Antibody variants modelled against the toxin RelE

The target was the addiction module toxin RelE from Candidatus Woykebacteria.

Target sequence: MKIFVDSRIESFLDKLTSVEKARLRRYRKLLEEYGLFLPEPYLKKLGKDLWELRPGNVRILFTGKKDKIIFAHAFY

Starting antibody Fv, numbered sequentially along each chain: VH: EVQLVESGGGLVQPGGSLRLSCAASGYDIRDYSQHWVRQAPGKGLEWIGGIIAVIGSVIFSPKFKGRFTISADTSKNTAYLQMNSLRAEDTAVYYCARLISNGNLLYWGQGTLVTVSS VL: DIQMTQSPSSLSASVGDRVTITCRASSSDSLYSLHWYQQKPGKAPKLLIYSDDDLASGVPSRFSGSRSGTDFTLTISSLQPEDFATYYCQQFSLSKRLLTFGQGTKVEIK

Backbone model:
Amino acid sequence: MKIFVDSRIESFLDKLTSVEKARLRRYRKLLEEYGLFLPEPYLKKLGKDLWELRPGNVRILFTGKKDKIIFAHAFY
Amino acid sequence: EVQLVESGGGLVQPGGSLRLSCAASGYDIRDYSQHWVRQAPGKGLEWIGGIIAVIGSVIFSPKFKGRFTISADTSKNTAYLQMNSLRAEDTAVYYCARLISNGNLLYWGQGTLVTVSS
Amino acid sequence: DIQMTQSPSSLSASVGDRVTITCRASSSDSLYSLHWYQQKPGKAPKLLIYSDDDLASGVPSRFSGSRSGTDFTLTISSLQPEDFATYYCQQFSLSKRLLTFGQGTKVEIK
Repeated sequence: MKIFVDSRIESFLDKLTSVEKARLRRYRKLLEEYGLFLPEPYLKKLGKDLWELRPGNVRILFTGKKDKIIFAHAFY
Repeated sequence: EVQLVESGGGLVQPGGSLRLSCAASGYDIRDYSQHWVRQAPGKGLEWIGGIIAVIGSVIFSPKFKGRFTISADTSKNTAYLQMNSLRAEDTAVYYCARLISNGNLLYWGQGTLVTVSS
Repeated sequence: DIQMTQSPSSLSASVGDRVTITCRASSSDSLYSLHWYQQKPGKAPKLLIYSDDDLASGVPSRFSGSRSGTDFTLTISSLQPEDFATYYCQQFSLSKRLLTFGQGTKVEIK
């Protein structure tokens, strides 16, 4: 899986603590390697073509097509 | 070169147990999920379940939940399928395979035959 | 619940024929795709087509895949002697994390 980040959430991601950034990097690597076989609590399907990656208290909504994932929203 | 080698198949009586091994080489099983697929003689492919060794997560097909367990030993780069309370319908070739992140099984072993017969 | 219907279950064809095999899924998300495998007797399955329509490495261009909604098709444009085998579709359910194979299609010499 190849992950792309929507530019609208980059400032949120840049402001994460170093601990939060490290956990996000670990979860992103797991998502790249395992795709959607990765279970809860790491990710959750929210609806058609909509998932949530759950690194600690950070939430990242993602979608995609084929082998491409787009991180579209981020929040606590 | 990625290789998967199954072992531990053989003849076993109904009600018996057997542990299959899947030795991986050319990659670290901490980086990809390991899966078990079986095929009864003259029948189709049947997914049993898979393991994500780095997080200790196992997922089973609902059909196989209860009698079978999946484990891994990362120090030996090996996944295992423990089969208990074997029945005649468990007679099959058992494959291990590596799932690619887009959901396909690109790498397969050559299989090991399990025969459950009195 | 994920249900794969693969058809036909067998067919007879001659060398040079165009062969079409179908799988129908009950639902499919855009990120989750369908894959095709070839299996010859006594051998492990071999990936042919991944992600609906992408050829696996070393697979001849006579093989192609397509998708229309929940209908998925494997086509062999001109059947060769080495193509007599059983073909399987496979999908991964995103909601259940289940890996499911179609029932298989045996392609035999006419």

All structures and binding outcomes described here were predicted by a model rather than measured.

The first mutant combined heavy-chain D31I and S101V, and computed binding went down sharply from the starting design. In CDR-H1, D31 had sat near the like-charged target E33. In CDR-H3, S101 had hydrogen-bonded to the backbone of target M1 and E32 and rested against E33 and Y34. The mutant could not be placed reliably, but valine lacks a hydroxyl, and that loss may have outweighed any relief of charge repulsion.

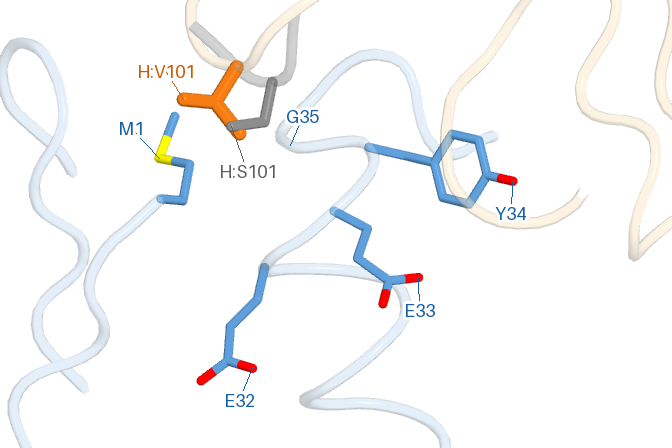
Heavy-chain S101V is shown with target M1, E32, E33 and Y34, with the old side chain gray, the new one orange and the target blue. The close-ups each come from a single predicted structure, whose polar contacts are dashed; only those that persist from model to model count as bonds in the text.

With heavy-chain I55F and S101D, predicted affinity was much lower than for the starting design. I55, in CDR-H2, had lain against target P39 and Y42. No dependable complex emerged. Phenylalanine may have been too bulky there, or aspartate may have been repelled by target E32 and E33.

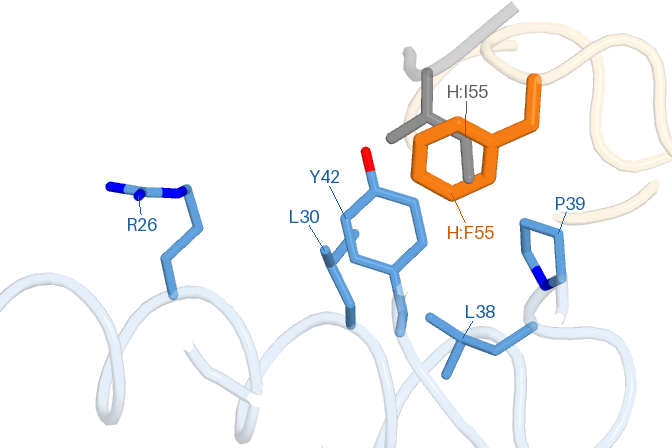
Heavy-chain I55F is shown with target L38, P39 and Y42.

Pairing heavy-chain I55F with light-chain L31I made the modelled interaction far weaker. L31, in CDR-L1, had nestled among target L36, W51, G64, K65 and I69, where isoleucine's different branching might have fitted poorly. The binding geometry was again uncertain, and the recurrence of I55F cast suspicion on it without isolating it.

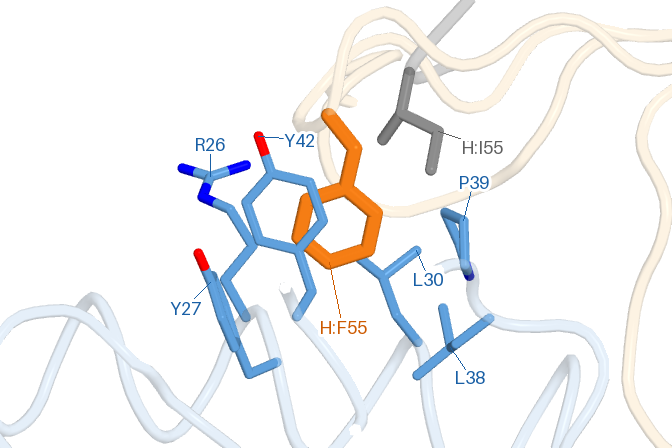
Heavy-chain I55F is shown with target R26, L30, P39 and Y42.

Light-chain D29E and L94F left computed binding about the same. In CDR-L1, E29 kept the salt bridge to target K45 but no longer touched K48 or the like-charged D49. In CDR-L3, F94 retained leucine's contacts with target L36 and W51 and also reached L43 and K45. The site evidently had room for a ring, but the starting design remained the running best.

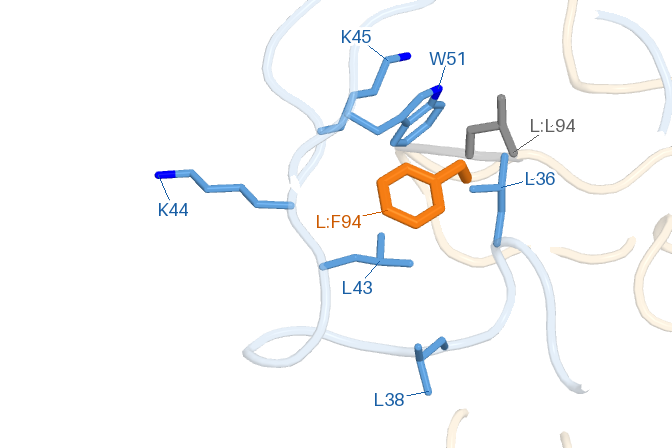
Light-chain L94F is shown with target L36, L43, K45 and W51.

A mutant carrying light-chain L31E and R97F was far less likely to bind, by the model. R97, in CDR-L3, had hydrogen-bonded to the backbone of target L38 and leaned on P39. Phenylalanine could not make that bond, and E31 would have brought a charge into largely nonpolar surroundings. Without a trustworthy structure, both explanations remained conjecture.

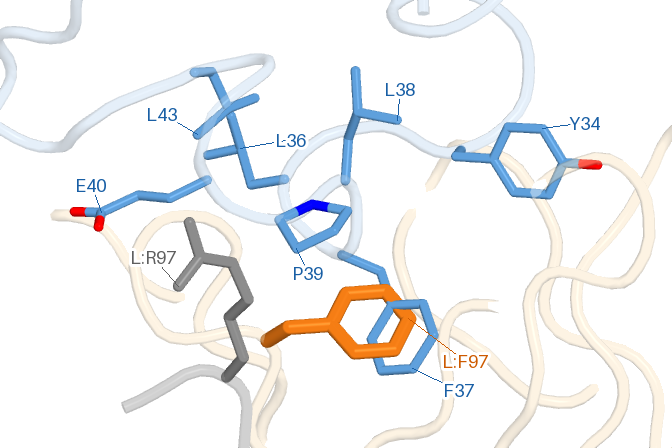
Light-chain R97F is laid onto the earlier design's pose, with target F37, L38 and P39.

Heavy-chain L99I and S101T, both in CDR-H3, were together computed to be unfavorable. L99 had pressed against target F37, and threonine preserved the hydroxyl of S101. The model found no convincing placement, but both replacements branch close to the backbone, which may have crowded the loop.

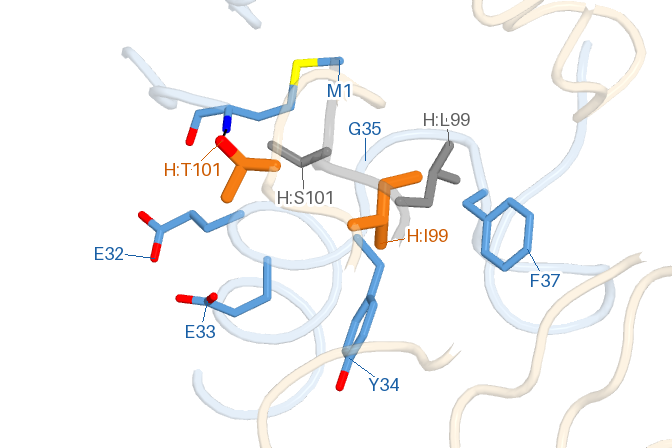
Heavy-chain L99I and S101T are shown with target M1, E33, Y34 and F37.

After light-chain D29G and L31F, predicted affinity was essentially unchanged. Glycine gave up the salt bridge to target K45 and only grazed K48 and D49. F31 stayed against target L36, W51, G64 and I69, lost K65 and added M1 and F62. Either the salt bridge mattered little or the ring made up for it.

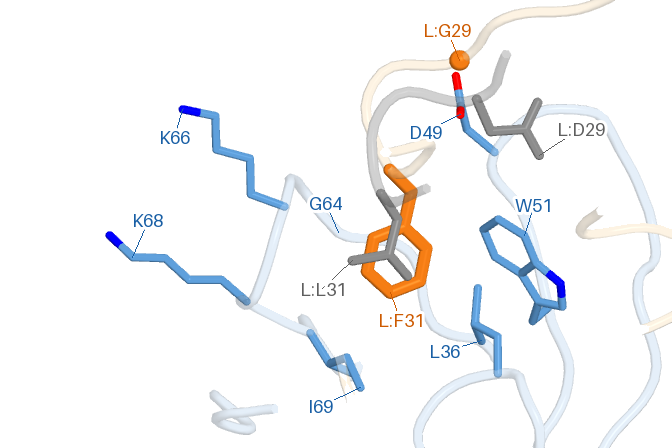
Light-chain D29G and L31F are shown with target L36, D49, W51 and I69.

With heavy-chain I55L and light-chain L94D, computed binding went up greatly. L55 met target P39 and Y42, as isoleucine had. D94 still lay against target L36 and W51, but added a salt bridge to K45 and a hydrogen bond to W51, while light-chain Y32 also came against W51. A carboxylate suits a lysine and a tryptophan NH on neighboring strands, so D94 was the likelier contributor, although the changes were not separated. Both were carried forward in the new running best.

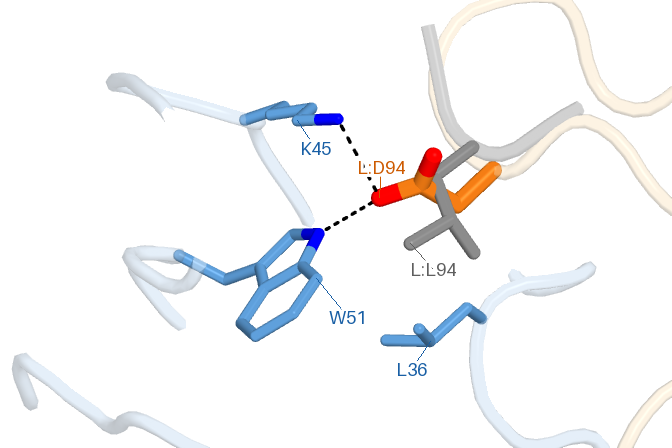
Light-chain L94D is shown with target L36, K45 and W51.

Introducing light-chain Y32S and D94N into this design made the modelled interaction weaker. Y32, in CDR-L1, had covered target L36 and W51 and hydrogen-bonded to the K66 backbone, whereas serine made no lasting contact. Neutral N94 stayed beside target L36 and W51 but formed neither the salt bridge nor the hydrogen bond. Gains elsewhere, including a bond from light-chain S28 to target K48, apparently did not compensate.

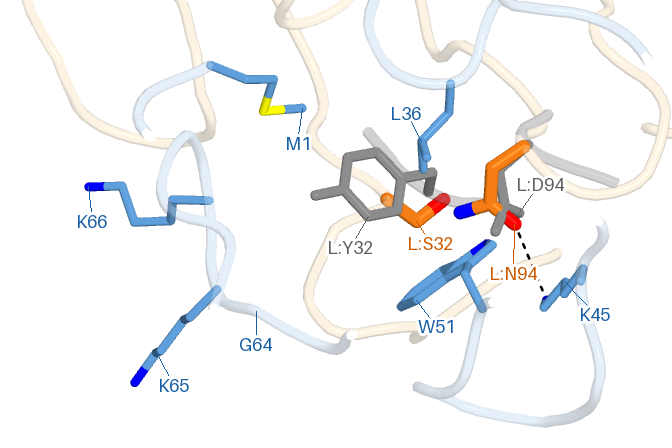
Light-chain Y32S and D94N are shown with target L36, K45, W51 and K66.

For light-chain Y32Q and S95D, predicted affinity was lower than for the running best. Q32 only brushed target L36 and D49, and D95, like serine before it, scarcely reached K45. Light-chain D94 also lost its hydrogen bond to target W51. The missing ring, or a second acid disturbing CDR-L3, could have been responsible.

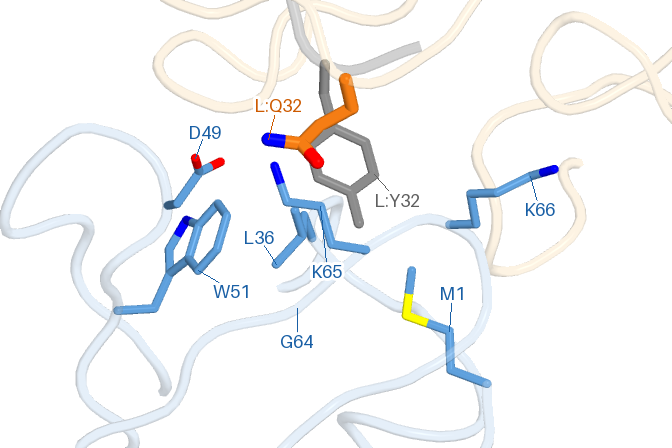
Light-chain Y32Q is shown with target L36, D49, W51 and K66.

Heavy-chain L106D with light-chain Y32S was computed to be roughly neutral and was not retained. Neither residue at heavy-chain 106 engaged the target steadily. S32 again lost tyrosine's contacts, while light-chain S28 bonded to target K48 and light-chain D29 paired with K45. Since Y32S was tolerated here, its earlier decline alongside D94N more probably reflected the loss of the aspartate.

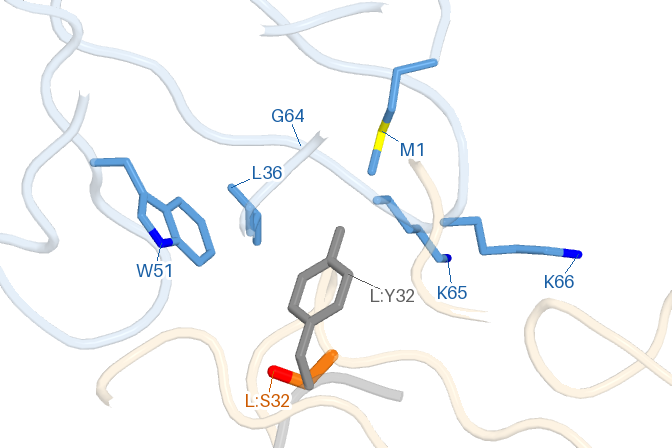
Light-chain Y32S is shown with target L36, W51 and K66.

When heavy-chain I29F and D31W were made in CDR-H1, computed binding went down steeply. I29 had just skimmed target Y34, and F29 made no persistent contact. W31 lay against target K29 and L30 instead of E33. Removing the like-charge pairing again brought no net benefit, perhaps because the large rings reshaped the loop.

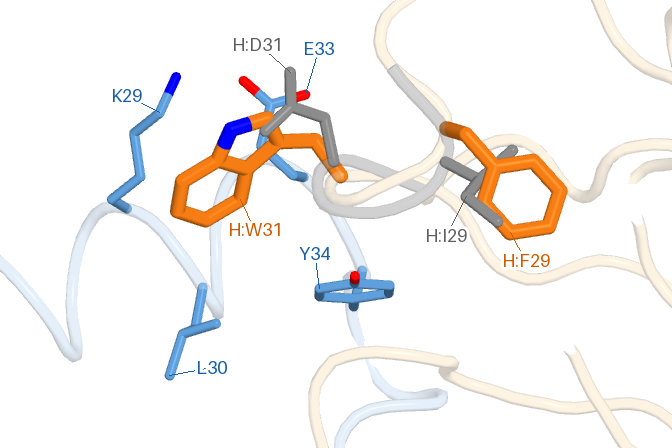
Heavy-chain I29F and D31W are shown with target K29, L30, E33 and Y34.

Heavy-chain S57N plus light-chain D54G gave a mutant much less likely to bind, by the model. In CDR-H2, N57 settled against target P39, which serine had hardly reached. In CDR-L2, G54 lost the salt bridge to target K66. Light-chain R97 gained bonds to the target backbone, while heavy-chain S101 left target Y34. The lost charge pair was the most plausible cause, though it was not tested alone.

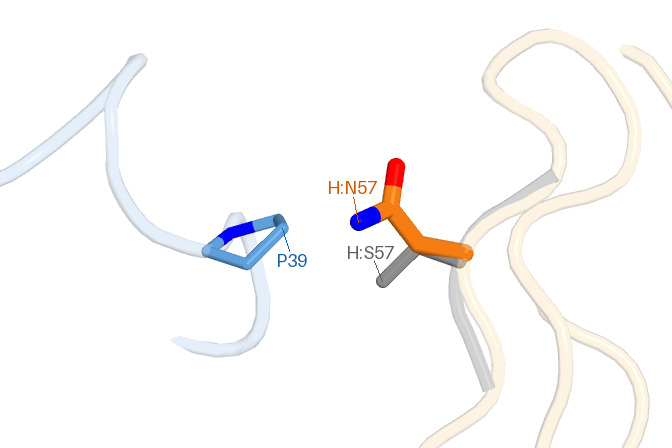
Heavy-chain S57N is shown with target P39.

The modelled interaction was about as strong with heavy-chain S57Y and light-chain Y32W as in the running best. Y57 reached target F37 and P39. W32 kept tyrosine's contacts with target L36, W51 and the K66 backbone and spread to M1, G64 and K65. The contacts did not explain why this broader coverage gave no gain, and neither change was kept.

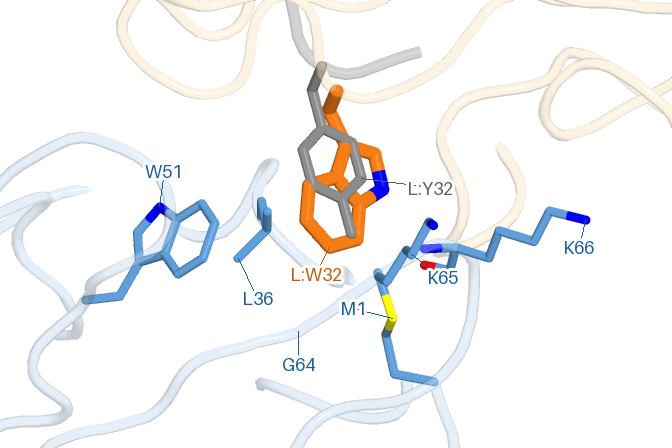
Light-chain Y32W is shown with target M1, L36, W51, G64, K65 and K66.

The combination of heavy-chain S33P and S101D was computed to be strongly unfavorable. In CDR-H1, P33 touched target Y34 and F37, as serine had. D101 kept the bond to the target M1 backbone but no longer rested on M1 or Y34, and it approached the like-charged D67. That repulsion, or proline's constraint on the backbone, probably outweighed new contacts from heavy-chain N102 to target K66 and D67.

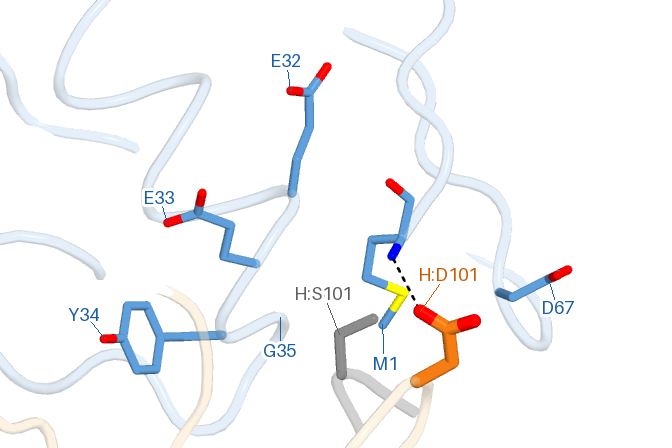
Heavy-chain S101D is shown with target M1, E33, Y34 and D67.

Heavy-chain Y32M and light-chain R97Y produced no clear shift in predicted affinity and were set aside. M32 lost the backbone hydrogen bond to target Y34, and Y97 left target F37 and P39, making only glancing contact with K45. Light-chain D94 lost its bond to target W51, while heavy-chain W47 met target F37 and light-chain S95 bonded to the target L36 backbone. This rearrangement may have offset the losses.

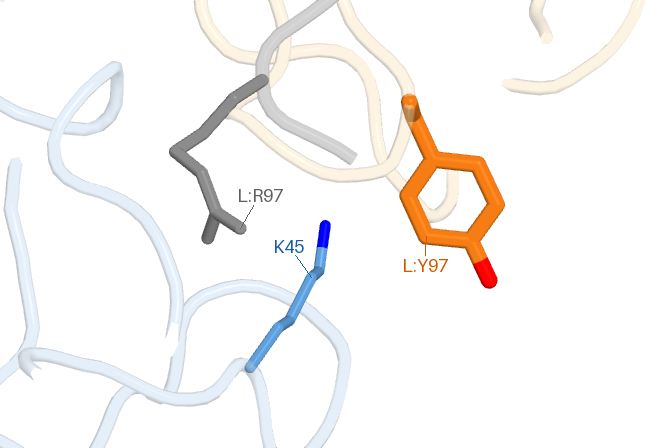
Light-chain R97Y is shown with target K45, with the old binder laid onto the new pose.

With heavy-chain S57W and G103H, the modelled interaction got stronger. W57 lay against target F37 and P39, which offer a good surface for a ring. In CDR-H3, where glycine had made no stable contact, H103 touched target M1 and L36 and hydrogen-bonded to the L36 backbone. Light-chain Y32 and R97 gained bonds to the backbone of target K65 and L38, respectively. Because Y57 had made similar contacts in a neutral mutant, H103 seemed the likelier source of the gain, though this was unproven. Both changes entered the new running best.

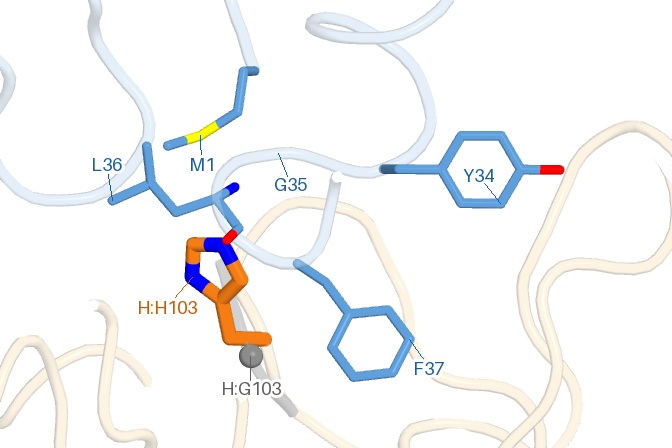
Heavy-chain G103H is shown with target M1, L36 and F37.

For heavy-chain S33A and light-chain L31D, computed binding went far down. A33 kept serine's contacts with target Y34 and F37. L31 had by then no regular contact with the target, and D31 reached target K48, but neighboring light-chain Y32 lost target W51 and its bonds to the K65 and K66 backbone. The aspartate may have displaced CDR-L1, although the missing serine hydroxyl could also have mattered.

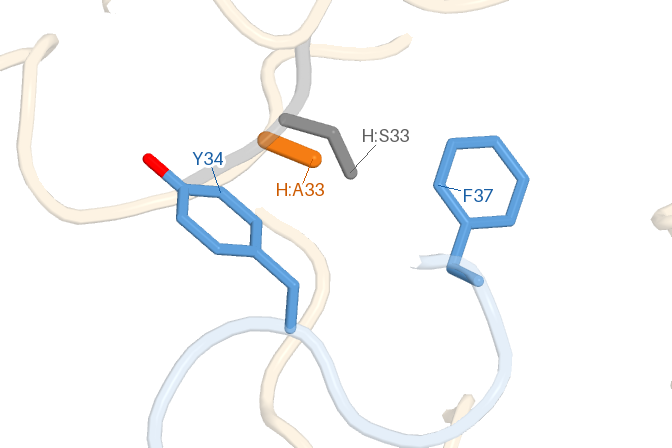
Heavy-chain S33A is shown with target Y34 and F37.

The best design overall carried heavy-chain I55L, S57W and G103H and light-chain L94D. Its predicted affinity was much higher than that of the starting design, and its interface was modelled with confidence.

Final sequence: VH: EVQLVESGGGLVQPGGSLRLSCAASGYDIRDYSQHWVRQAPGKGLEWIGGIIAVLGWVIFSPKFKGRFTISADTSKNTAYLQMNSLRAEDTAVYYCARLISNHNLLYWGQGTLVTVSS VL: DIQMTQSPSSLSASVGDRVTITCRASSSDSLYSLHWYQQKPGKAPKLLIYSDDDLASGVPSRFSGSRSGTDFTLTISSLQPEDFATYYCQQFSDSKRLLTFGQGTKVEIK

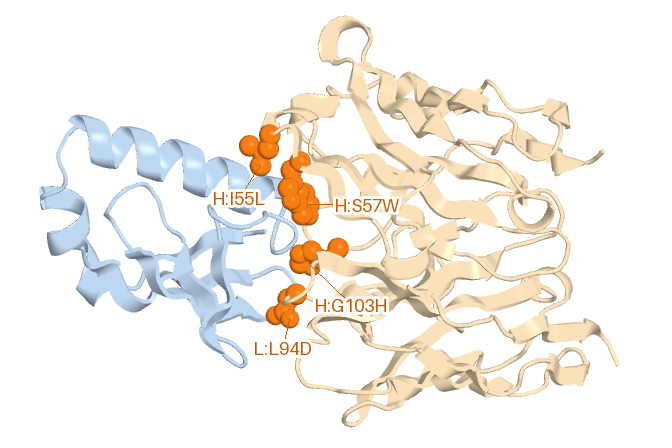
The whole final complex is shown with the target pale blue, the binder pale orange and the side chains that differ from the start as orange spheres.

Overall, the predictions favored mostly nonpolar cover over target Y34, L36, F37 and P39. This came from aliphatic residues at heavy-chain 52, 54, 55, 59 and 99, and from rings at heavy-chain 35 and 57 and light-chain 92. They also favored acids facing the target's lysines, with light-chain D94 at K45 and light-chain D53 and D54 at K66. The exposed target backbone was served by hydrogen-bonding side chains: heavy-chain S101 at M1, heavy-chain H103 at L36, light-chain R97 at L38 and L43, and light-chain Y32 at K65 and K66. These last two binder residues were replaceable in some combinations.

Because every mutant carried paired changes, the evidence on what to avoid was indirect. The predictions disfavored mutants that removed the charge at light-chain 54 or neutralized light-chain D94, replaced heavy-chain S33 or S101, or placed an acid at light-chain 31. They likewise disfavored those with phenylalanine at heavy-chain 55 or large hydrophobic residues at heavy-chain 31. Broader contact alone was not enough, and the favored designs combined nonpolar cover with a well-placed charge or hydrogen bond.